The target is a helix-turn-helix transcriptional regulator from Mediterraneibacter.

Target sequence: MLEYKSTEQFLHDYRKYLNEKGITNAHVARKMNISPQQLQNIFKKKQLNIIDLKKLCNAIDLEFIIDIKARE

Starting binder sequence: GSLSSSSSTWYRYRAGPIEGAEIFLDEKDGALIVVAEPKNAPRVLRELRREIAESAGTDDLELEVVSRRMVDGKPVLKVEVVPAPAAAQ

Folding the sequences together gives this model.
């Protein structure tokens, strides 16, 4: 299970997860329907929008879910 | 992905694209960061509220813009979800 706390931490954990599962960057790029260069650009971003996060998770068959805490 | 649960009230949100907006998670407090042109901001906020309400299964919520700033010439809105009165409006 991958948890988002920051973009930097998420990308670190994501790449570690790929390595542990033996999933290549080429596989991820293919699933996302983007070039390998576009994927590398995503990995270098300081901030990922929620669509990018969703697509990265879906590429490795993980569901991306946001739970928003209500302010009271 | 991740899933968390706590003793607080939580709204599930499926991240769908909203035209004219880019949405980020605030790293510090879990708020939403909405980047949109000023002309699009009211529609984007309405669509965002609707998407959260549909995902959570309730209309008893509102979005509150808790801060507004300009970054690289674009408005950046920090948005929190608050419970709304049960009244119809």
């Amino acid at each position: 299970m991958l948890e988002y706390k920051s973009t930097e931490q998420f990308l670190h954990d994501y790449r570690k997860y790929l390595n542990e599962k033996g999933i290549t960057n080429a596989h991820v790029a293919r699933k996302m329907n983007i070039s390998p260069q576009q994927l590398q650009n995503i990995f270098k971003k300081k901030q990922l929008n929620i669509i990018d996060l969703k697509k990265l998770c879906n590429a490795i068959d993980l569901e991306f879910i946001i739970d928003i805490k209500a302010r009271e | 992905g991740s899933l968390s649960s706590s003793s607080s009230t939580w709204y599930r949100y499926r991240a769908g694209p909203i035209e004219g907006a880019e949405i980020f998670l605030d790293e510090k407090d879990g708020a939403l960061i909405v980047v949109a042109e000023p002309k699009n901001a009211p529609r984007v906020l309405r669509e965002l509220r609707r998407e959260i309400a549909e995902s959570a299964g309730t209309d008893d919520l509102e979005l509150e813009v808790v801060s507004r700033r300009m970054v690289d010439g674009k408005p950046v809105l920090k948005v929190e979800v608050v419970p709304a009165p049960a009244a119809a409006q």

Every structure and binding effect described here was predicted by computation, and none was measured.

## Variant 1: L25→Y

L25, in the binder's second strand, rested against target residues Y4, I50 and I66. The binder bearing L25→Y was predicted to perform like the starting design, and the change was set aside. The tyrosine kept Y4 and I66 and hydrogen-bonded to the backbone of target D67, but gave up I50, while binder E27 reached target K5. These gains and losses may have canceled.

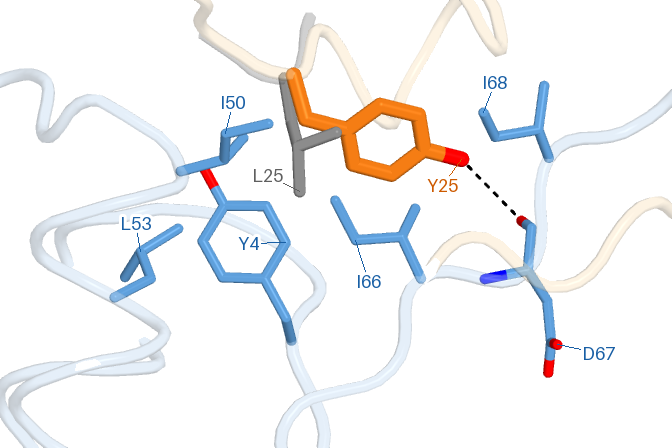
L25→Y near target Y4, I50, I66 and D67, with the old side chain in gray, the new one in orange and target residues in blue. Here and below, any dashes link polar atoms that lie close in one sampled model; the text counts only contacts that most of the models share.

## Variant 2: I23→V

I23, in the same binder strand, met target I50 through both its side chain and a backbone hydrogen bond. With I23→V, the modeled complex held together as before, and the change was not kept. Valine preserved both interactions, suggesting that isoleucine's extra carbon contributed little.

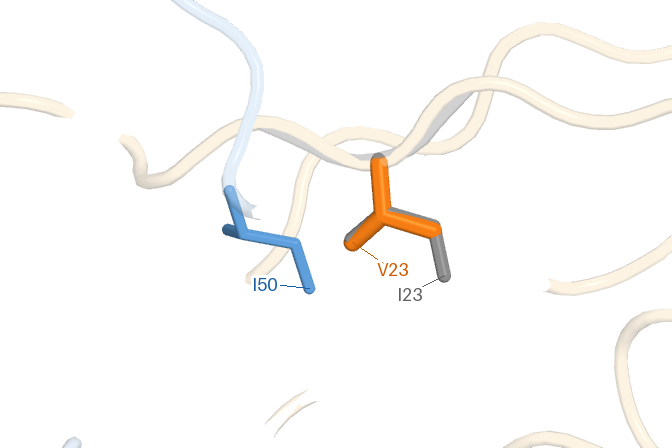
I23→V beside target I50.

## Variant 3: G16→Q

G16, in a binder loop, only grazed I51 on a target helix. Modeling suggested that, upon G16→Q, the binder gained affinity, making this the best design so far. Glutamine made only faint contact with target I51 and K54, so the contacts do not explain the gain. Replacing a flexible glycine may have steadied the loop.

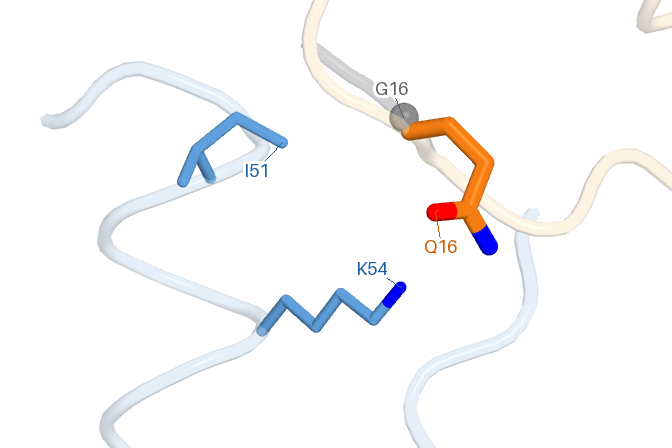
G16→Q near target I51 and K54.

## Variant 4: A15→E

In the same binder loop, A15 lay against target I50 and F64, and its backbone hydrogen-bonded to target K54. Introducing A15→E decreased the predicted affinity, so alanine stayed. Glutamate touched I50, K54 and F64, but the hydrogen bond was lost and no salt bridge replaced it. A carboxylate was probably costly to place among these nonpolar side chains.

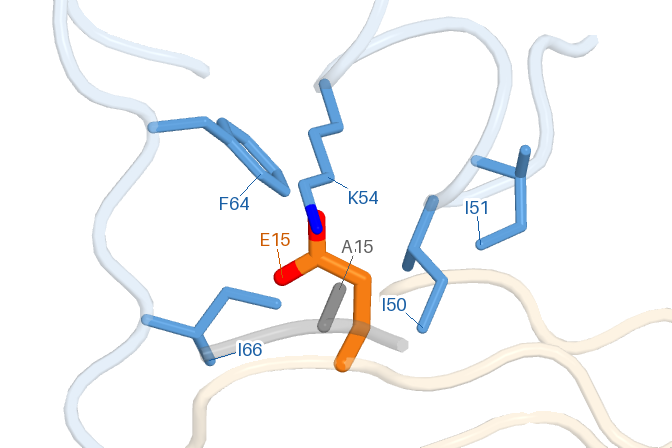
A15→E among target I50, K54 and F64.

## Variant 5: I23→R

Binder I23 leaned on target I50 and paired with its backbone. The I23→R variant was expected to keep the affinity of the best design so far, and was not adopted. Arginine retained both interactions, consistent with a position that depends more on its backbone than its side chain. Other contacts shifted: binder Q16, for example, gained a hydrogen bond to target K54, while binder Y13 drew away from I50.

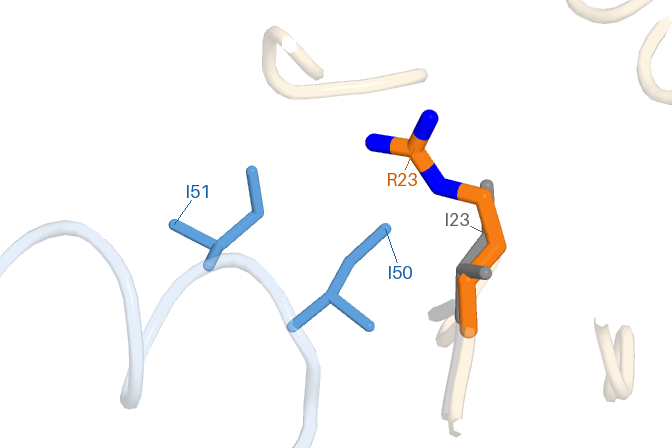
I23→R near target I50 and I51.

## Variant 6: W10→P

W10, in the binder's first strand, lay across target D67, I68 and K69. In the prediction, the binder bearing W10→P matched the best design so far, and tryptophan remained. Proline touched only D67, and neighboring binder T9 lost its contact and backbone hydrogen bond with target A70. This end of the strand apparently contributed less than its contacts implied.

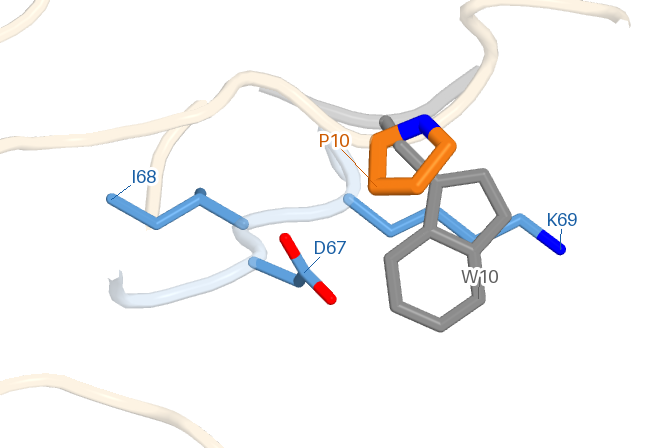
W10→P beside target D67, I68 and K69.

## Variant 7: A15→D

Binder A15 nestled by target I50 and F64, with its backbone bonded to K54. Owing to A15→D, the computed complex weakened sharply, and the change was dropped. No reliable binding arrangement emerged, so new contacts could not be read. Aspartate holds its charge closer to the backbone than glutamate does, which may have made this nonpolar patch even harder to accommodate.

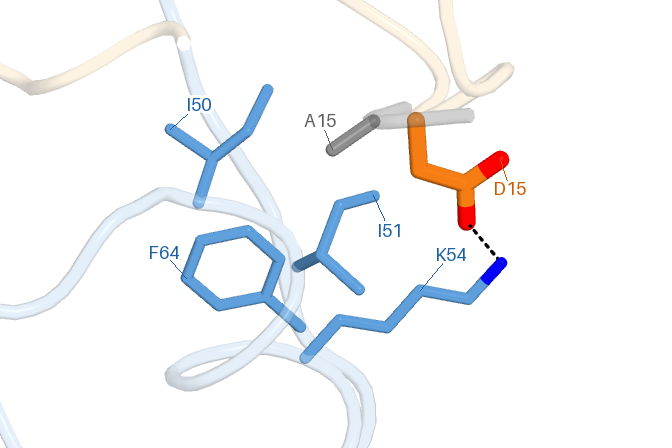
A15→D with target I50, I51, K54 and F64.

## Variant 8: F24→I

F24, in the binder's second strand, covered the target loop formed by Q47, L48 and N49. Modeling suggested that, upon F24→I, the binder lost much of its affinity, so phenylalanine was retained. The variant could not be placed on the target with confidence. Because isoleucine is also hydrophobic, the ring's reach and flat shape were probably what mattered.

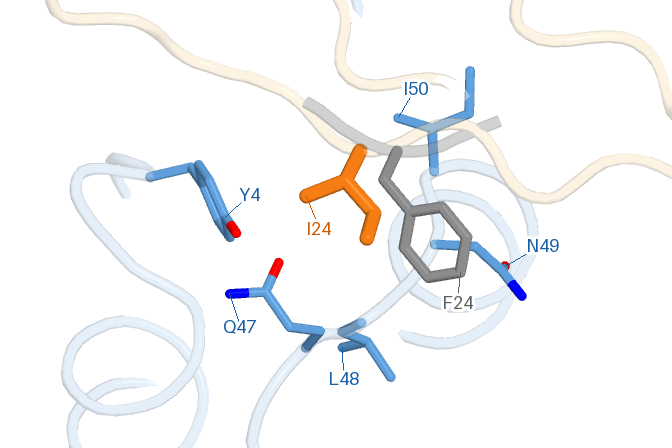
F24→I with target Q47, L48 and N49.

## Variant 9: E27→A

E27, in a binder loop, touched S6 near the target's N-terminus. Introducing E27→A left the predicted affinity essentially unchanged, and the change was not carried forward. Alanine settled against target Y4 and K5 instead, suggesting that the glutamate offered little net benefit.

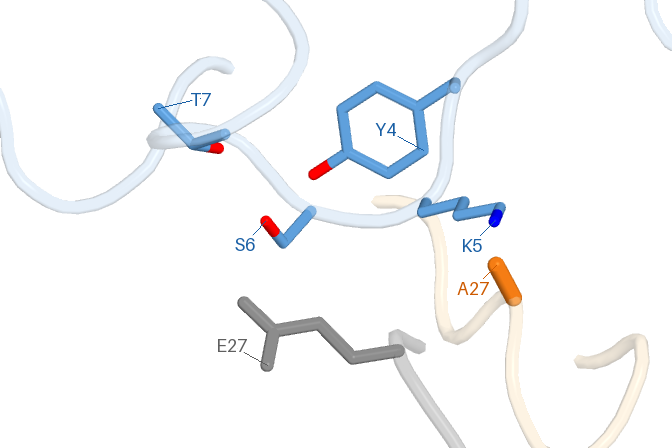
E27→A near target Y4, K5 and S6.

## Variant 10: Y13→H

Y13, in the binder's first strand, contacted target I50, I66 and I68 and formed a backbone hydrogen bond with I66. The Y13→H variant was expected to lose affinity, and tyrosine stayed. Histidine kept both interactions with I66 but no longer reached I50 or I68, although binder R14 gained a backbone hydrogen bond to target K54. The smaller, more polar ring likely covered these isoleucines less well.

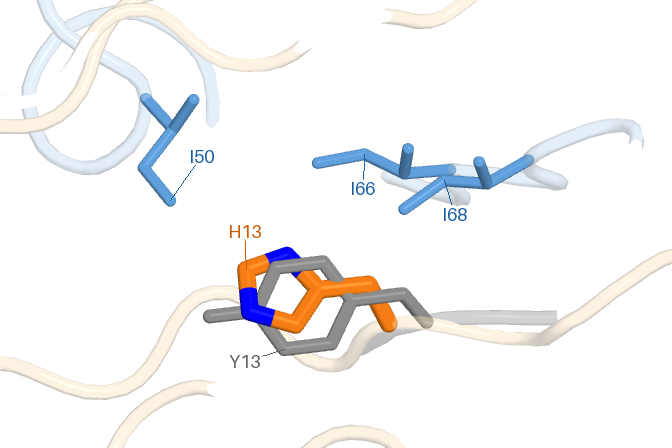
Y13→H against target I50, I66 and I68.

## Variant 11: L25→Y

Binder L25 still touched target Y4, I50 and I66, now in a design carrying Q16. The binder bearing L25→Y was predicted to outperform the best design so far, and took its place. Tyrosine again traded I50 for a hydrogen bond to the target's D67 backbone, while binder E27 left target S6. That bond may have helped, but it also formed in the first variant without a net gain. The contacts do not explain the difference, and the benefit may have depended on Q16.

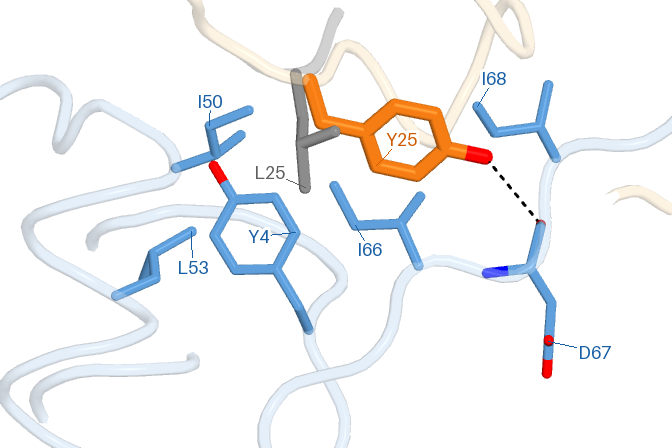
L25→Y near target Y4, I50, I66 and D67.

## Variant 12: Y25→V

Binder Y25 bridged target Y4 and I66 and bonded to the D67 backbone. Owing to Y25→V, the modeled complex weakened, and the change was discarded. Valine reached only Y4, probably being too short for I66, and it has no hydroxyl to offer D67. New contacts from binder E27 to target S6 and T7 evidently did not compensate.

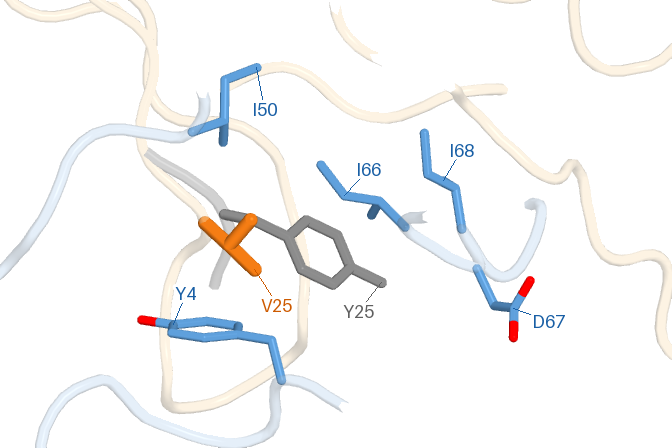
Y25→V with target Y4, I66 and D67.

## Variant 13: A15→P

In the current design, binder A15 touched target I50 and kept its backbone bond to K54. Modeling suggested that, upon A15→P, the binder retained its affinity, and alanine was left in place. Proline preserved both interactions and added target F64 and I66, while binder L32 lost touch with target I68. Together with the acidic variants, this suggested that a compact, nonpolar residue suits the site.

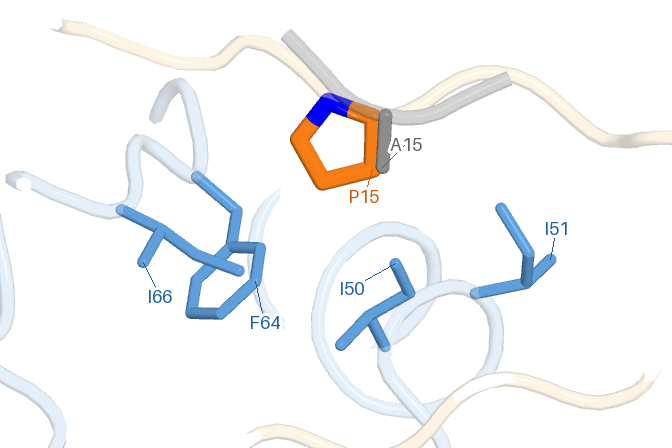
A15→P among target I50, F64 and I66.

## Variant 14: G30→D

G30, in the binder's third strand, just brushed target I68. Introducing G30→D made no clear difference to the predicted affinity, so it was not kept. Aspartate lay against target K69, and binder E27 formed a salt bridge with target K5. Such charged contacts may yield little when water competes for the same groups.

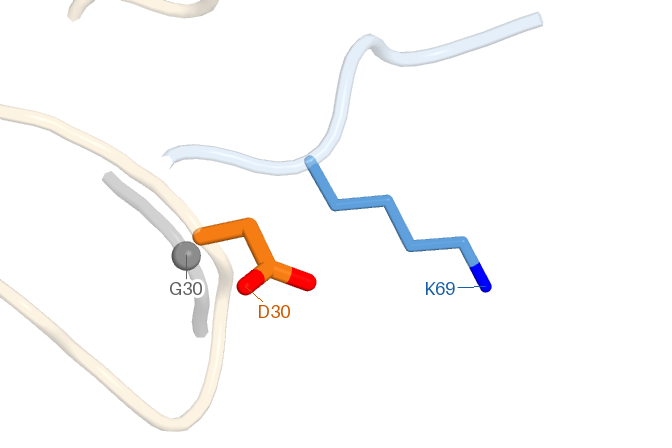
G30→D beside target K69.

## Variant 15: E80→K

E80, in the binder's fifth strand, touched target R71 and formed a salt bridge with it. The E80→K variant was expected to bind about as well as the best design so far, and was set aside. Lysine still lay along R71, now bringing like charges together. Tolerance of this reversal suggested that the salt bridge was worth little.

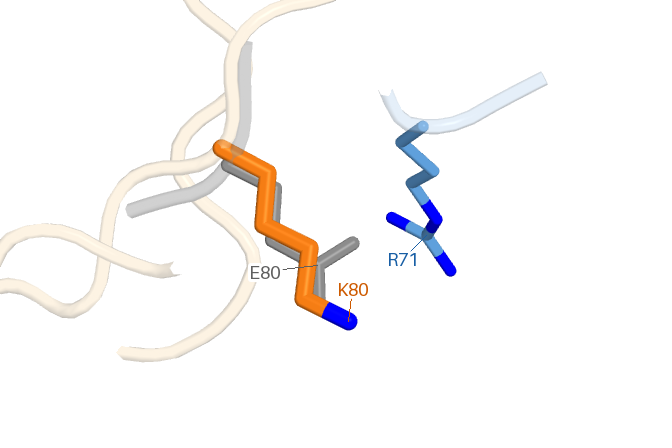
E80→K beside target R71.

## Variant 16: P83→K

P83, further along that binder strand, rested on target A70. The binder bearing P83→K was computed to perform like the best design so far, and proline stayed. Lysine exchanged that contact for a backbone hydrogen bond with target R71 and a salt bridge with E72. These residues end the target chain, where mobility may have limited the value of new bonds.

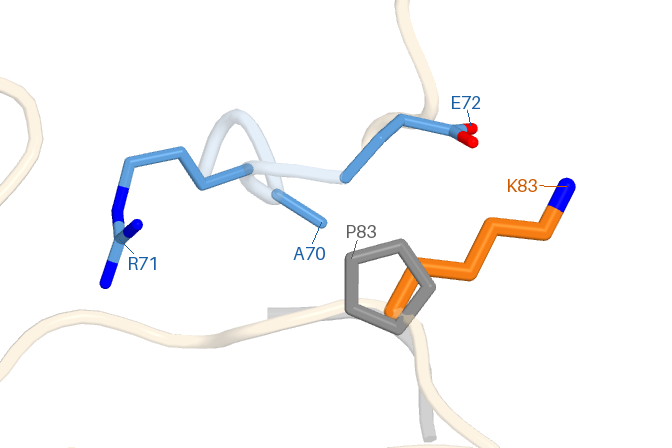
P83→K near target A70, R71 and E72.

## Variant 17: E27→K

With Y25 in place, binder E27 only skimmed target Y4 and K5. Owing to E27→K, the predicted complex strengthened, and this became the best design so far. Lysine made fuller contact with both residues, perhaps through its long hydrocarbon stem. Alanine had touched the same pair without benefit, though before Y25 was adopted, and K5 is itself positive, so neither the contacts nor local charge fully explain the gain.

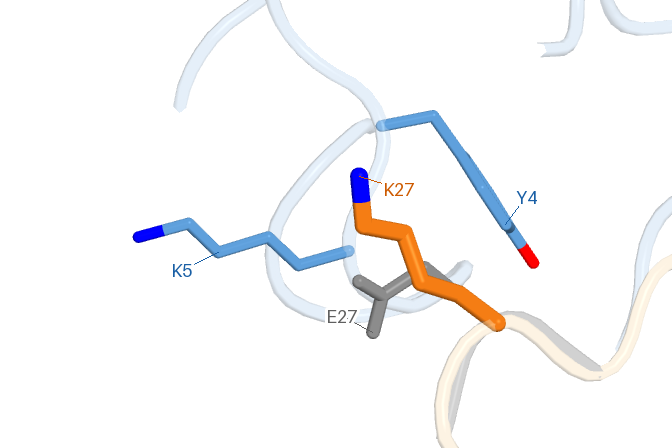
E27→K beside target Y4 and K5.

## Variant 18: Y25→M

Binder Y25 continued to touch target Y4 and I66 and to bond with the D67 backbone. Modeling suggested that, upon Y25→M, the binder lost affinity, so tyrosine was kept. Methionine contacted target Y4, F64 and I66 but lacked the hydrogen bond, and binder L32 slipped off target I68. Nonpolar contact alone apparently could not replace tyrosine's ring and hydroxyl.

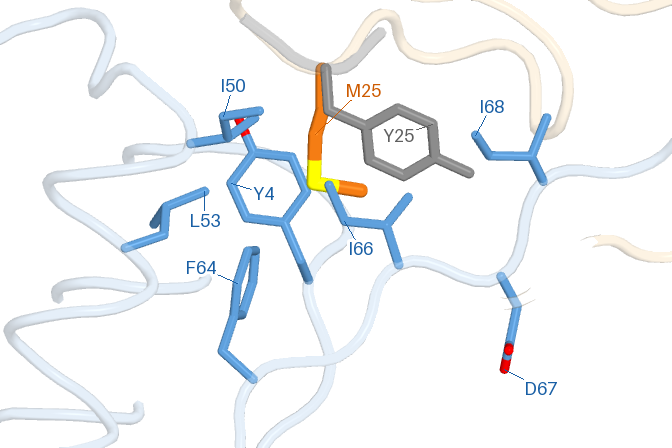
Y25→M among target Y4, F64, I66 and D67.

## What the predictions favor

The best design overall carried G16→Q, L25→Y and E27→K. It was predicted to bind far better than the starting design, with a confidently modeled interface.

Final binder sequence: GSLSSSSSTWYRYRAQPIEGAEIFYDKKDGALIVVAEPKNAPRVLRELRREIAESAGTDDLELEVVSRRMVDGKPVLKVEVVPAPAAAQ

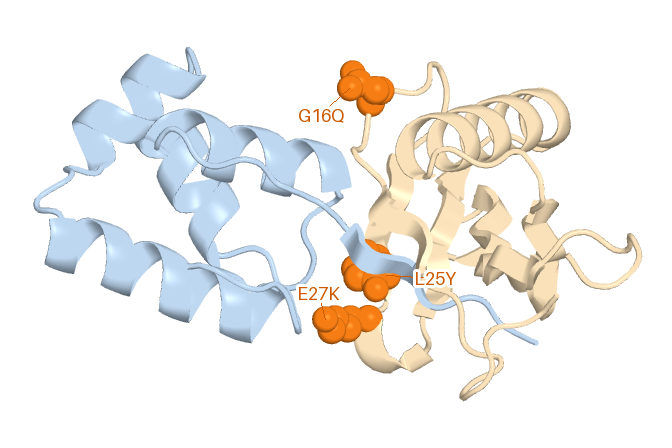
The final complex, with the target in pale blue, the binder in pale orange and the side chains that differ from the start as orange spheres.

The predictions favor a binder that pairs backbone to backbone with the target, through binder Y11 and Y13 to target I68 and I66, and through binder I23 to target I50. Around this framework, they favor large aromatic side chains: Y13 over the target's I50, I66 and I68, F24 on its Q47–N49 loop, and Y25 between its Y4 and I66, with a hydrogen bond to the D67 backbone. Binder position 15 suits a compact, nonpolar residue such as alanine or proline. Glutamine at 16 and lysine at 27 are also favored, for less certain reasons.

Binder positions 10, 23, 30, 80 and 83 tolerated the changes tried, and adding or removing peripheral salt bridges made little predicted difference. The changes to avoid are acidic residues at 15, especially aspartate, along with isoleucine at 24, histidine at 13, and valine or methionine at 25.